# Side-chain replacements in a nanobody modelled against an ArnR1-like winged helix protein

A phenylalanine on a helix near the C-terminus marked the site examined here, a mixed hydrophobic and charged surface of an archaeal ArnR1-like winged helix-turn-helix domain-containing protein. All structures and binding effects described below were predicted by computation, and none was measured.

Target sequence: MTNFAEKYLKDTLKAIYSFGSNLITVRRIRTYLRIKGSDRSKISLISRSLKLLERDGFLKRNGSRNPMSYKIVFLKEELTIPEIVFCIMKEKKISR

Starting nanobody sequence: QVQLVESGGGLVQAGGSLRLSCAASGYTDGIRIMGWFRQAPGKEREGVAAMNGGGTEILYADSVKGRFTISRDKGKNTVYLQMDSLKPEDTATYYCAALYLNRAGQLLVQWGQGTQVTVSS

Structure prediction before any mutation:
């Protein structure tokens, strides 16, 4: 994983933990992280982080599509943020 | 409910090898990720190696790359950690973990009891 992708996954998780788990959107995460709505590259990193978390079962879509929203379905006491990042880092090009 | 049984820890000299095993039983269809974590006294638990349920994606901690290999039995829910070129800093309690989805769609963690690995100089 690149340092930026790992950073944004960590920051996204910190934002999620601050909200509780019921309504997670790119906008809410961006606002918490003080990222401007015009910063397309950072917003893309947040969106990718949410997709990775959903892929591996940490988030579930609420069914809304404008905007896409998620709820946390993983108990945050089970793993720390670094441990969750470790578990889902498919973006690292790691062979066996 | 998932149950994990670990084995294979022990005392070994630096440069030596050990093979840890973790057998999962019970409701294994929901397992998404299996892996190994470790914790030395006075330190935070850290991830060592992880594998997705299909075995197609593997991740290692930087400190163990090239020395440790995670693998699984074909057709079984047993994962292994082959630990070669062991160093004293690898001394820790090693825990198997399974991340699994229950029927309600919640992602849960099952931990093993831990197995001690001690590497002497």
């Amino acid at each position: 994983m690149t340092n930026f992708a790992e950073k944004y996954l960590k920051d996204t998780l910190k934002a999620i933990y601050s909200f509780g788990s019921n309504l997670i959107t790119v906008r809410r995460i961006r606002t918490y992280l003080r990222i401007k709505g015009s910063d397309r590259s950072k917003i893309s990193l947040i969106s990718r982080s949410l997709k990775l978390l959903e892929r591996d079962g940490f988030l579930k879509r609420n069914g809304s599509r404008n905007p896409m929203s998620y709820k946390i379905v993983f108990l945050k006491e089970e793993l720390t943020i670094p441990e969750i990042v470790f578990c889902i880092m498919k973006e690292k090009k790691i062979s066996r | 409910q998932v149950q994990l049984v670990e084995s294979g820890g022990g005392l070994v000299q630096a440069g030596g090898s050990l093979r840890l095993s973790c057998a999962a039983s019970g409701y294994t269809d929901g397992i998404r990720i299996m892996g190994w974590f470790r914790q030395a006294p006075g330190k935070e638990r850290e991830g060592v190696a992880a594998m997705n349920g299909g075995g197609t994606e593997i991740l290692y901690a930087d400190s163990v790359k090239g020395r440790f290999t995670i693998s699984r039995d074909k057709g079984k829910n047993t994962v292994y950690l082959q630990m070669d070129s062991l160093k004293p800093e690898d001394t820790a309690t090693y825990y198997c973990a399974a991340l699994y989805l229950n029927r309600a769609g919640q992602l849960l963690v099952q931990w093993g009891q831990g197995t001690q690995v001690t590497v002497s100089s």

Residues were numbered sequentially along each chain, without an antibody numbering scheme. Initially, the binder's CDR2 lay against that phenylalanine, target F86, and nearby M89 and K90. CDR3 covered target F58, F74 and L79, while framework F37 and R45 met target E83. Each variant was made from, and compared with, the best design so far, termed the reference.

## 1. R32S + L101I

R32S + L101I left predicted binding about the same. In CDR1, the arginine had hydrogen-bonded to the backbone of target R55, whereas serine only grazed target D56. Neither residue at CDR3 position 101 made steady contact, and binder E57 gained packing on target K92. The arginine's bond appeared dispensable in this combination, and the starting design remained the reference.

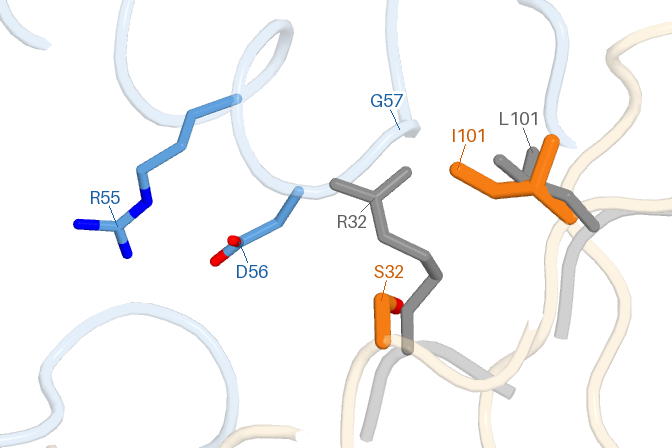
R32S + L101I near target R55, D56 and G57, with old side chains in gray, new ones in orange and target residues in blue. Only one of the repeated predictions is pictured each time, with dashes for its possible hydrogen bonds; the text goes by what most predictions agree on, which may be fewer bonds.

## 2. L59Y

The L59Y variant was a better predicted binder. Leucine at this CDR2 position had packed against target F86 and M89; tyrosine kept both and also reached K90. Binder E57 additionally formed a salt bridge with target R55. Wider coverage of the helix and the new charge pair may both have helped. This variant became the reference.

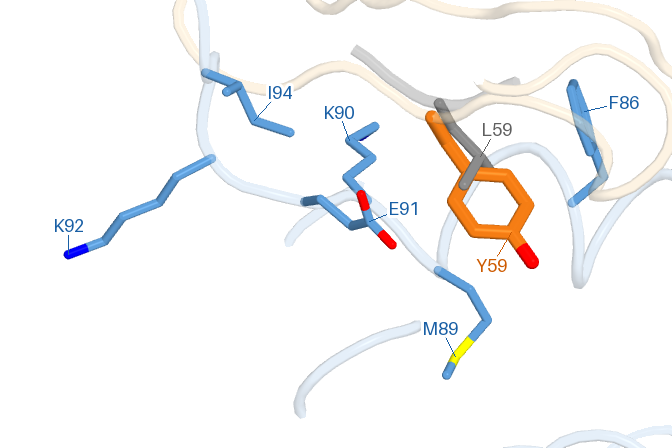
L59Y beside target F86, M89 and K90.

## 3. L107N

L107N was predicted to bind far more weakly. The CDR3 leucine had rested on target F58 and F74, with its backbone hydrogen-bonded to that of V73. With asparagine, the complex could not be modelled reliably. A polar amide of roughly leucine's size was probably ill suited to these aromatic neighbors, and leucine was retained.

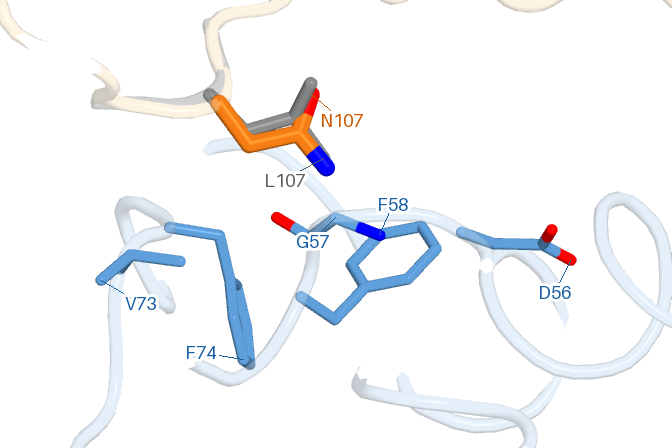
L107N near target F58, V73 and F74.

## 4. I33M

Introducing I33M gave a poorer predicted binder. The CDR1 isoleucine had packed on target K90, whereas methionine lay against C87, and the salt bridge from binder E57 to target R55 disappeared. The longer, more flexible chain may have supported the surrounding contacts less well. The reference was unchanged.

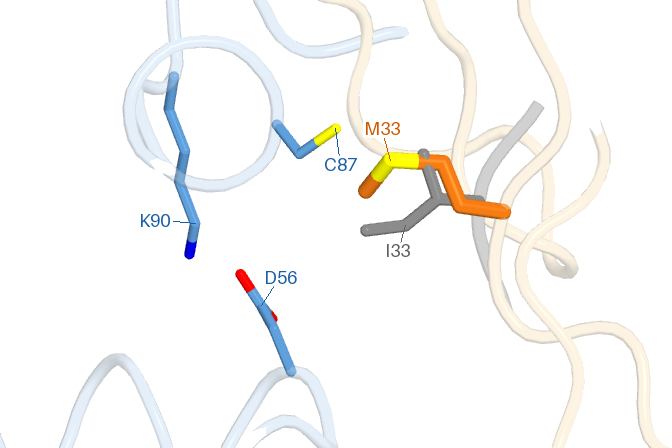
I33M among target D56, C87 and K90.

## 5. L107Y

With L107Y, the nanobody was a much poorer predicted binder. No dependable binding geometry emerged to replace leucine's contacts with target F58, V73 and F74. A large, rigid ring may not have fitted where the two backbones approached each other. The replacement was discarded.

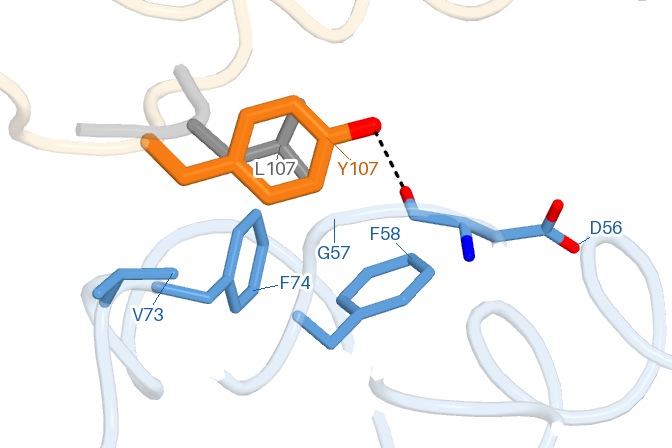
L107Y alongside target G57, F58, V73 and F74.

## 6. L107S

The L107S variant was predicted to bind more weakly, though the penalty was smaller than with asparagine or tyrosine. Serine preserved the backbone bond to target V73 and contact with F74, and added a hydrogen bond to the backbone of G57. However, packing on F58 was lost, as was that of binder L99 on target L79. A small residue apparently fitted, but its hydrogen bond did not repay the lost hydrophobic contact. Leucine stayed.

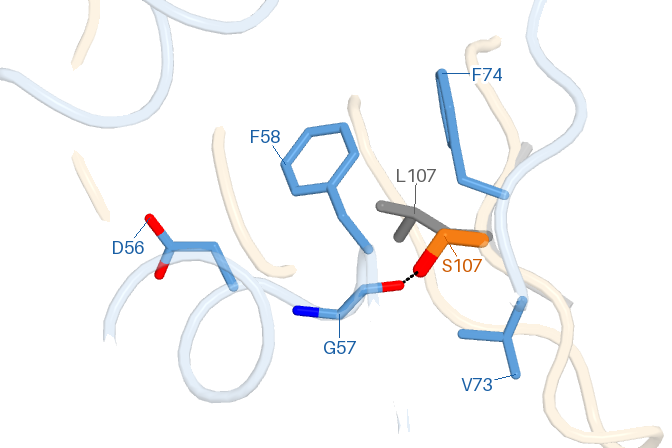
L107S with target G57, F58, V73 and F74.

## 7. L107F

L107F produced a far poorer predicted binder. As with tyrosine, the nanobody's placement became uncertain. Because phenylalanine has no hydroxyl, ring size or shape was the likelier problem for both, and hydrophobicity alone seemed insufficient beside target F58 and F74. The reference was kept.

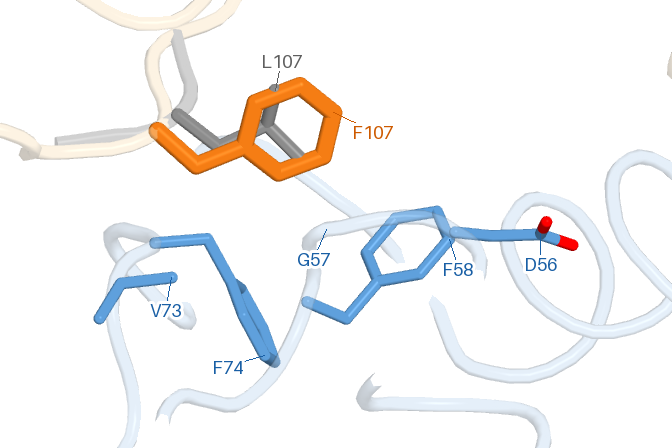
L107F next to target F58, V73 and F74.

## 8. I58V + L99F

Together, I58V + L99F were predicted to weaken binding greatly. In CDR2, I58 had formed a backbone hydrogen bond with target E91 and packed on K93. In CDR3, L99 had contacted target F58, L79 and C87. The variant gave no trustworthy complex. Crowding by phenylalanine or reduced packing by valine could have been responsible, and neither replacement was adopted.

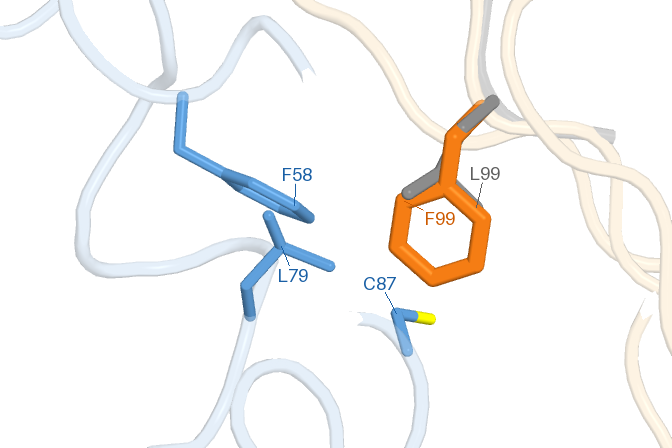
L99F near target F58, L79 and C87.

## 9. I58Y + Q106P

The I58Y + Q106P variant was a much poorer predicted binder. Binder I58 had lain along target E91 and K93, while Q106 in CDR3 had only brushed V73; their replacements could not be placed with confidence. Tyrosine may have been too bulky, or proline may have distorted the backbone just before L107. The causes could not be separated, and both were dropped.

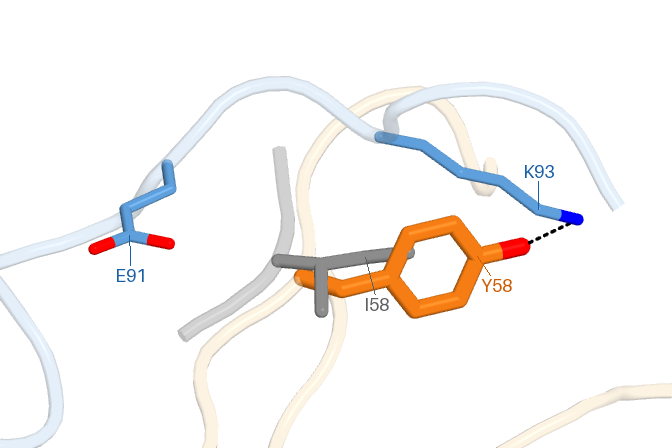
I58Y beside target E91 and K93.

## 10. E57L + L99G

E57L + L99G was predicted to bind far more weakly. Binder E57 in CDR2 had paired with target R55 and packed on K90, and L99 had occupied the hydrophobic surface at target F58, L79 and C87. No reliable arrangement was found for the variant. Removing the charge, removing the leucine side chain, or both could explain this. The reference stood.

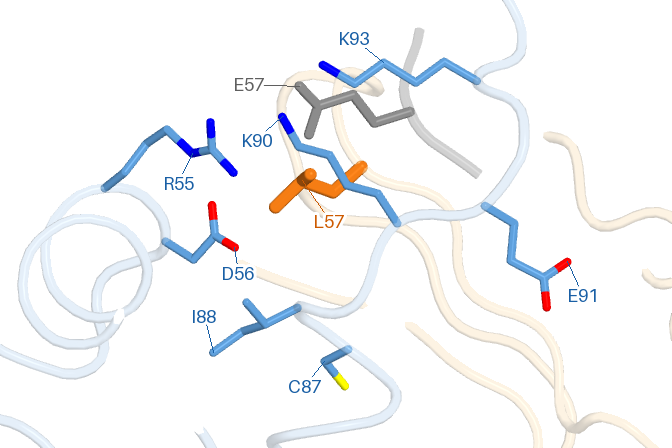
E57L near target R55, K90 and E91.

## 11. Q106W

With Q106W, the nanobody was predicted to bind more tightly. Where glutamine had scarcely reached target V73, tryptophan packed across V73, F74 and L75. Binder E57 gained contact with target E91, although binder K65 lost its salt bridge to that residue. The broad indole probably covered hydrophobic loop surface that had been left unused. This variant became the reference.

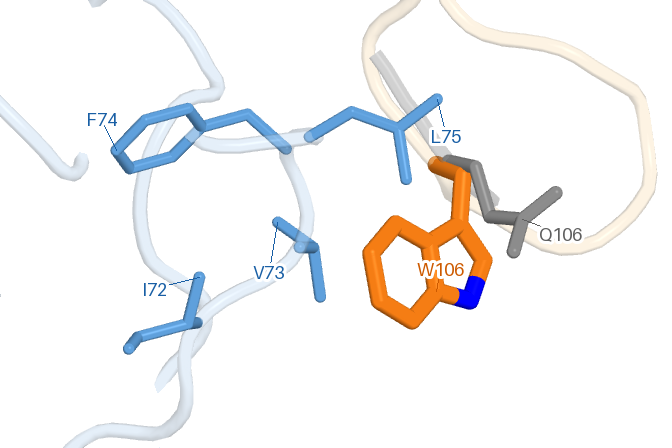
Q106W beside target I72, V73, F74 and L75.

## 12. G30S

G30S yielded a better predicted binder. Neither glycine nor serine at this CDR1 position contacted the target steadily, but binder N52 began to pack on target K90. Serine may have restrained the loop, although the contacts offered no direct explanation. The replacement was carried forward.

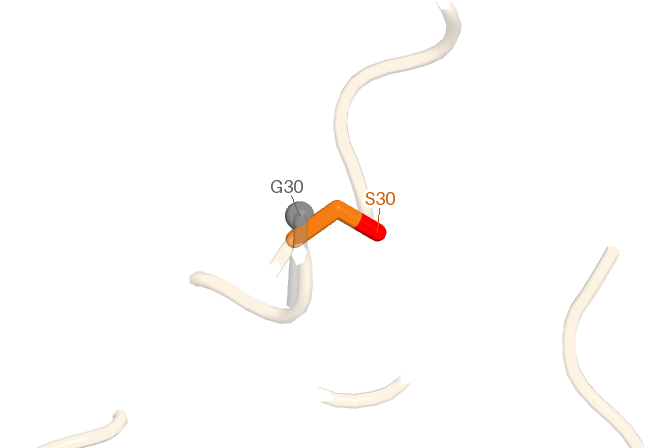
G30S, with no target residue close enough to be drawn.

## 13. M34S + G54D

The variant carrying M34S + G54D was predicted to bind more tightly. Neither position, in CDR1 and CDR2 respectively, made steady target contact before or after. The interface therefore did not explain the gain, and neither replacement could be credited alone. Both entered the reference.

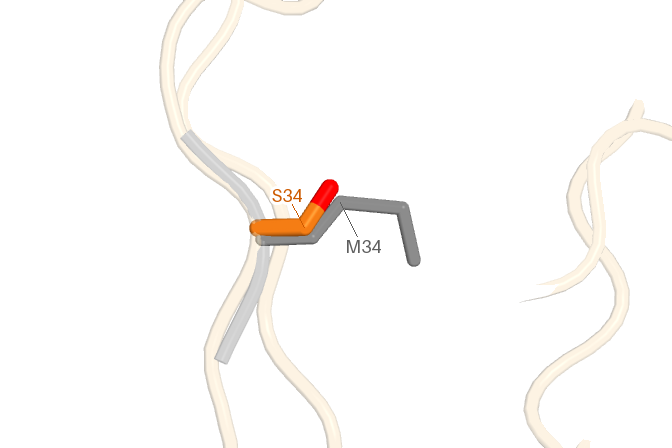
M34S, with no target residue near enough to appear.

## 14. Y59F

Y59F made little difference to predicted binding. Phenylalanine maintained packing on target F86, M89 and K90, losing only the contact that tyrosine by then made with M1. The hydroxyl thus seemed to contribute little. Tyrosine remained in the reference.

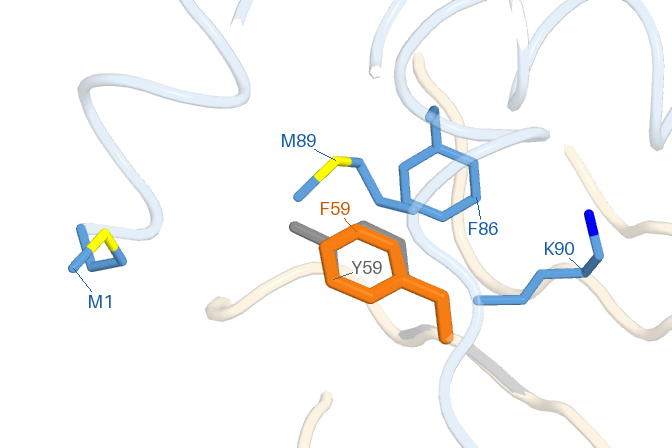
Y59F with target M1, F86, M89 and K90.

## 15. M51W + L101N

Combining M51W + L101N gave a far poorer predicted binder. In CDR2, M51 had lightly touched target K90, whereas tryptophan made no steady contact. Binder L101 had grazed target G57 and K60, and asparagine grazed only G57. Elsewhere, binder I33, N52 and Y59 lost their packing on target D56, K90 and M89, respectively. This suggested a wider disturbance of the loops, attributable to either replacement. Neither was kept.

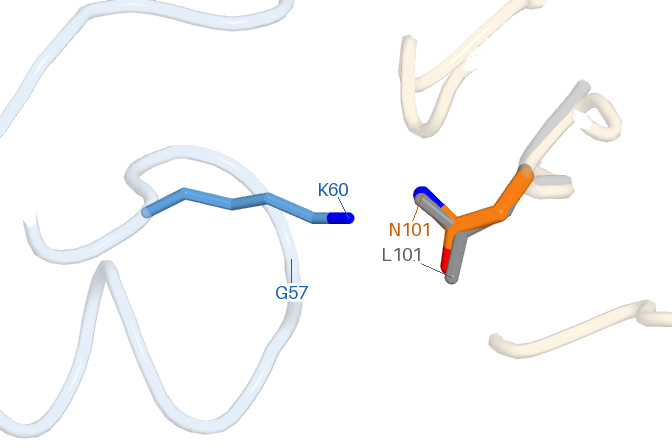
L101N near target G57 and K60.

## 16. T56S

The T56S variant was predicted to bind about as tightly as the reference. Both residues joined CDR2 to target K93 through a backbone-to-backbone hydrogen bond, which evidently did not need threonine's methyl group. Threonine was retained.

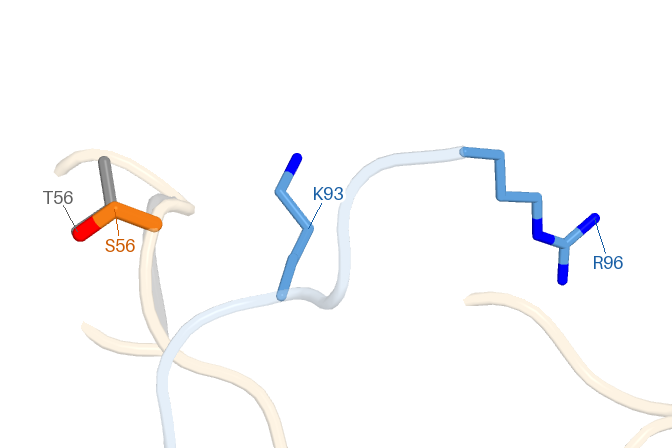
T56S near target K93 and R96.

## 17. Y59L

Y59L, restoring the starting residue, left predicted binding essentially unchanged. Leucine lost contact with target M1 but packed on F86, M89 and K90, the last of which it had not reached in the starting design. Tyrosine's earlier advantage therefore seemed to depend on context, perhaps fading once leucine could cover the same helix residues. The reference kept Y59.

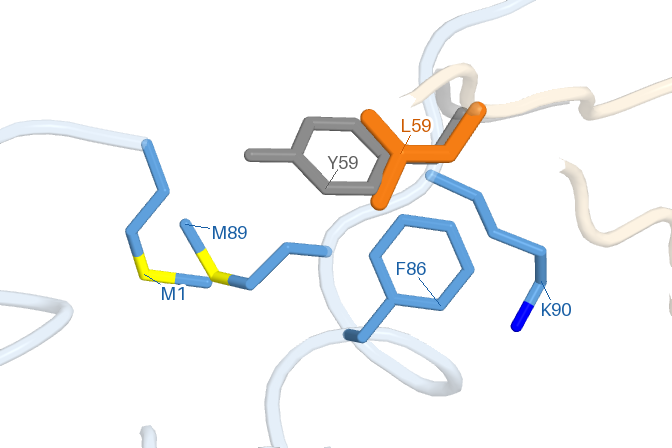
Y59L beside target M1, F86, M89 and K90.

## The best design

The best design was variant 13, carrying G30S + M34S + G54D + L59Y + Q106W. It was a far better predicted binder than the starting nanobody, and its interface was modelled with confidence.

Final sequence: QVQLVESGGGLVQAGGSLRLSCAASGYTDSIRISGWFRQAPGKEREGVAAMNGDGTEIYYADSVKGRFTISRDKGKNTVYLQMDSLKPEDTATYYCAALYLNRAGWLLVQWGQGTQVTVSS

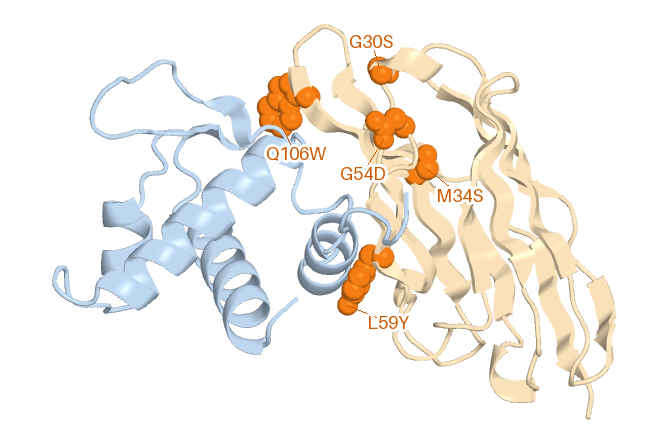
The whole final complex, with the target in pale blue, the binder in pale orange and side chains that differ from the start as orange spheres.

## What the predictions favored

At the target's hydrophobic patch of F58, V73, F74, L75 and L79, the predictions favored closely fitted nonpolar side chains. Binder position 107 preferred leucine, with its backbone bonded to target V73, while neighboring position 106 benefited from tryptophan. Binder L99, V109 and W111 completed this surface.

At target F86, M89 and K90, binder position 59 was served by a sizeable hydrophobic residue, with tyrosine, phenylalanine and leucine comparable in the improved background. Binder residues 55, 56 and 58 held target E91 and K93 through backbone hydrogen bonds, and position 56 accepted threonine or serine. Isoleucine was preferred to methionine at binder position 33. Framework F37 and R45 engaged target E83 but were never varied. Away from direct contact, S30 and the pair S34 + D54 were favored for reasons that remained unclear.

The clearest choices to avoid were aromatic or polar residues at binder position 107. The strongly disfavored pairs also advised caution at binder positions 51, 57, 58, 99 and 101, and with proline at 106, although none of those replacements was tested alone.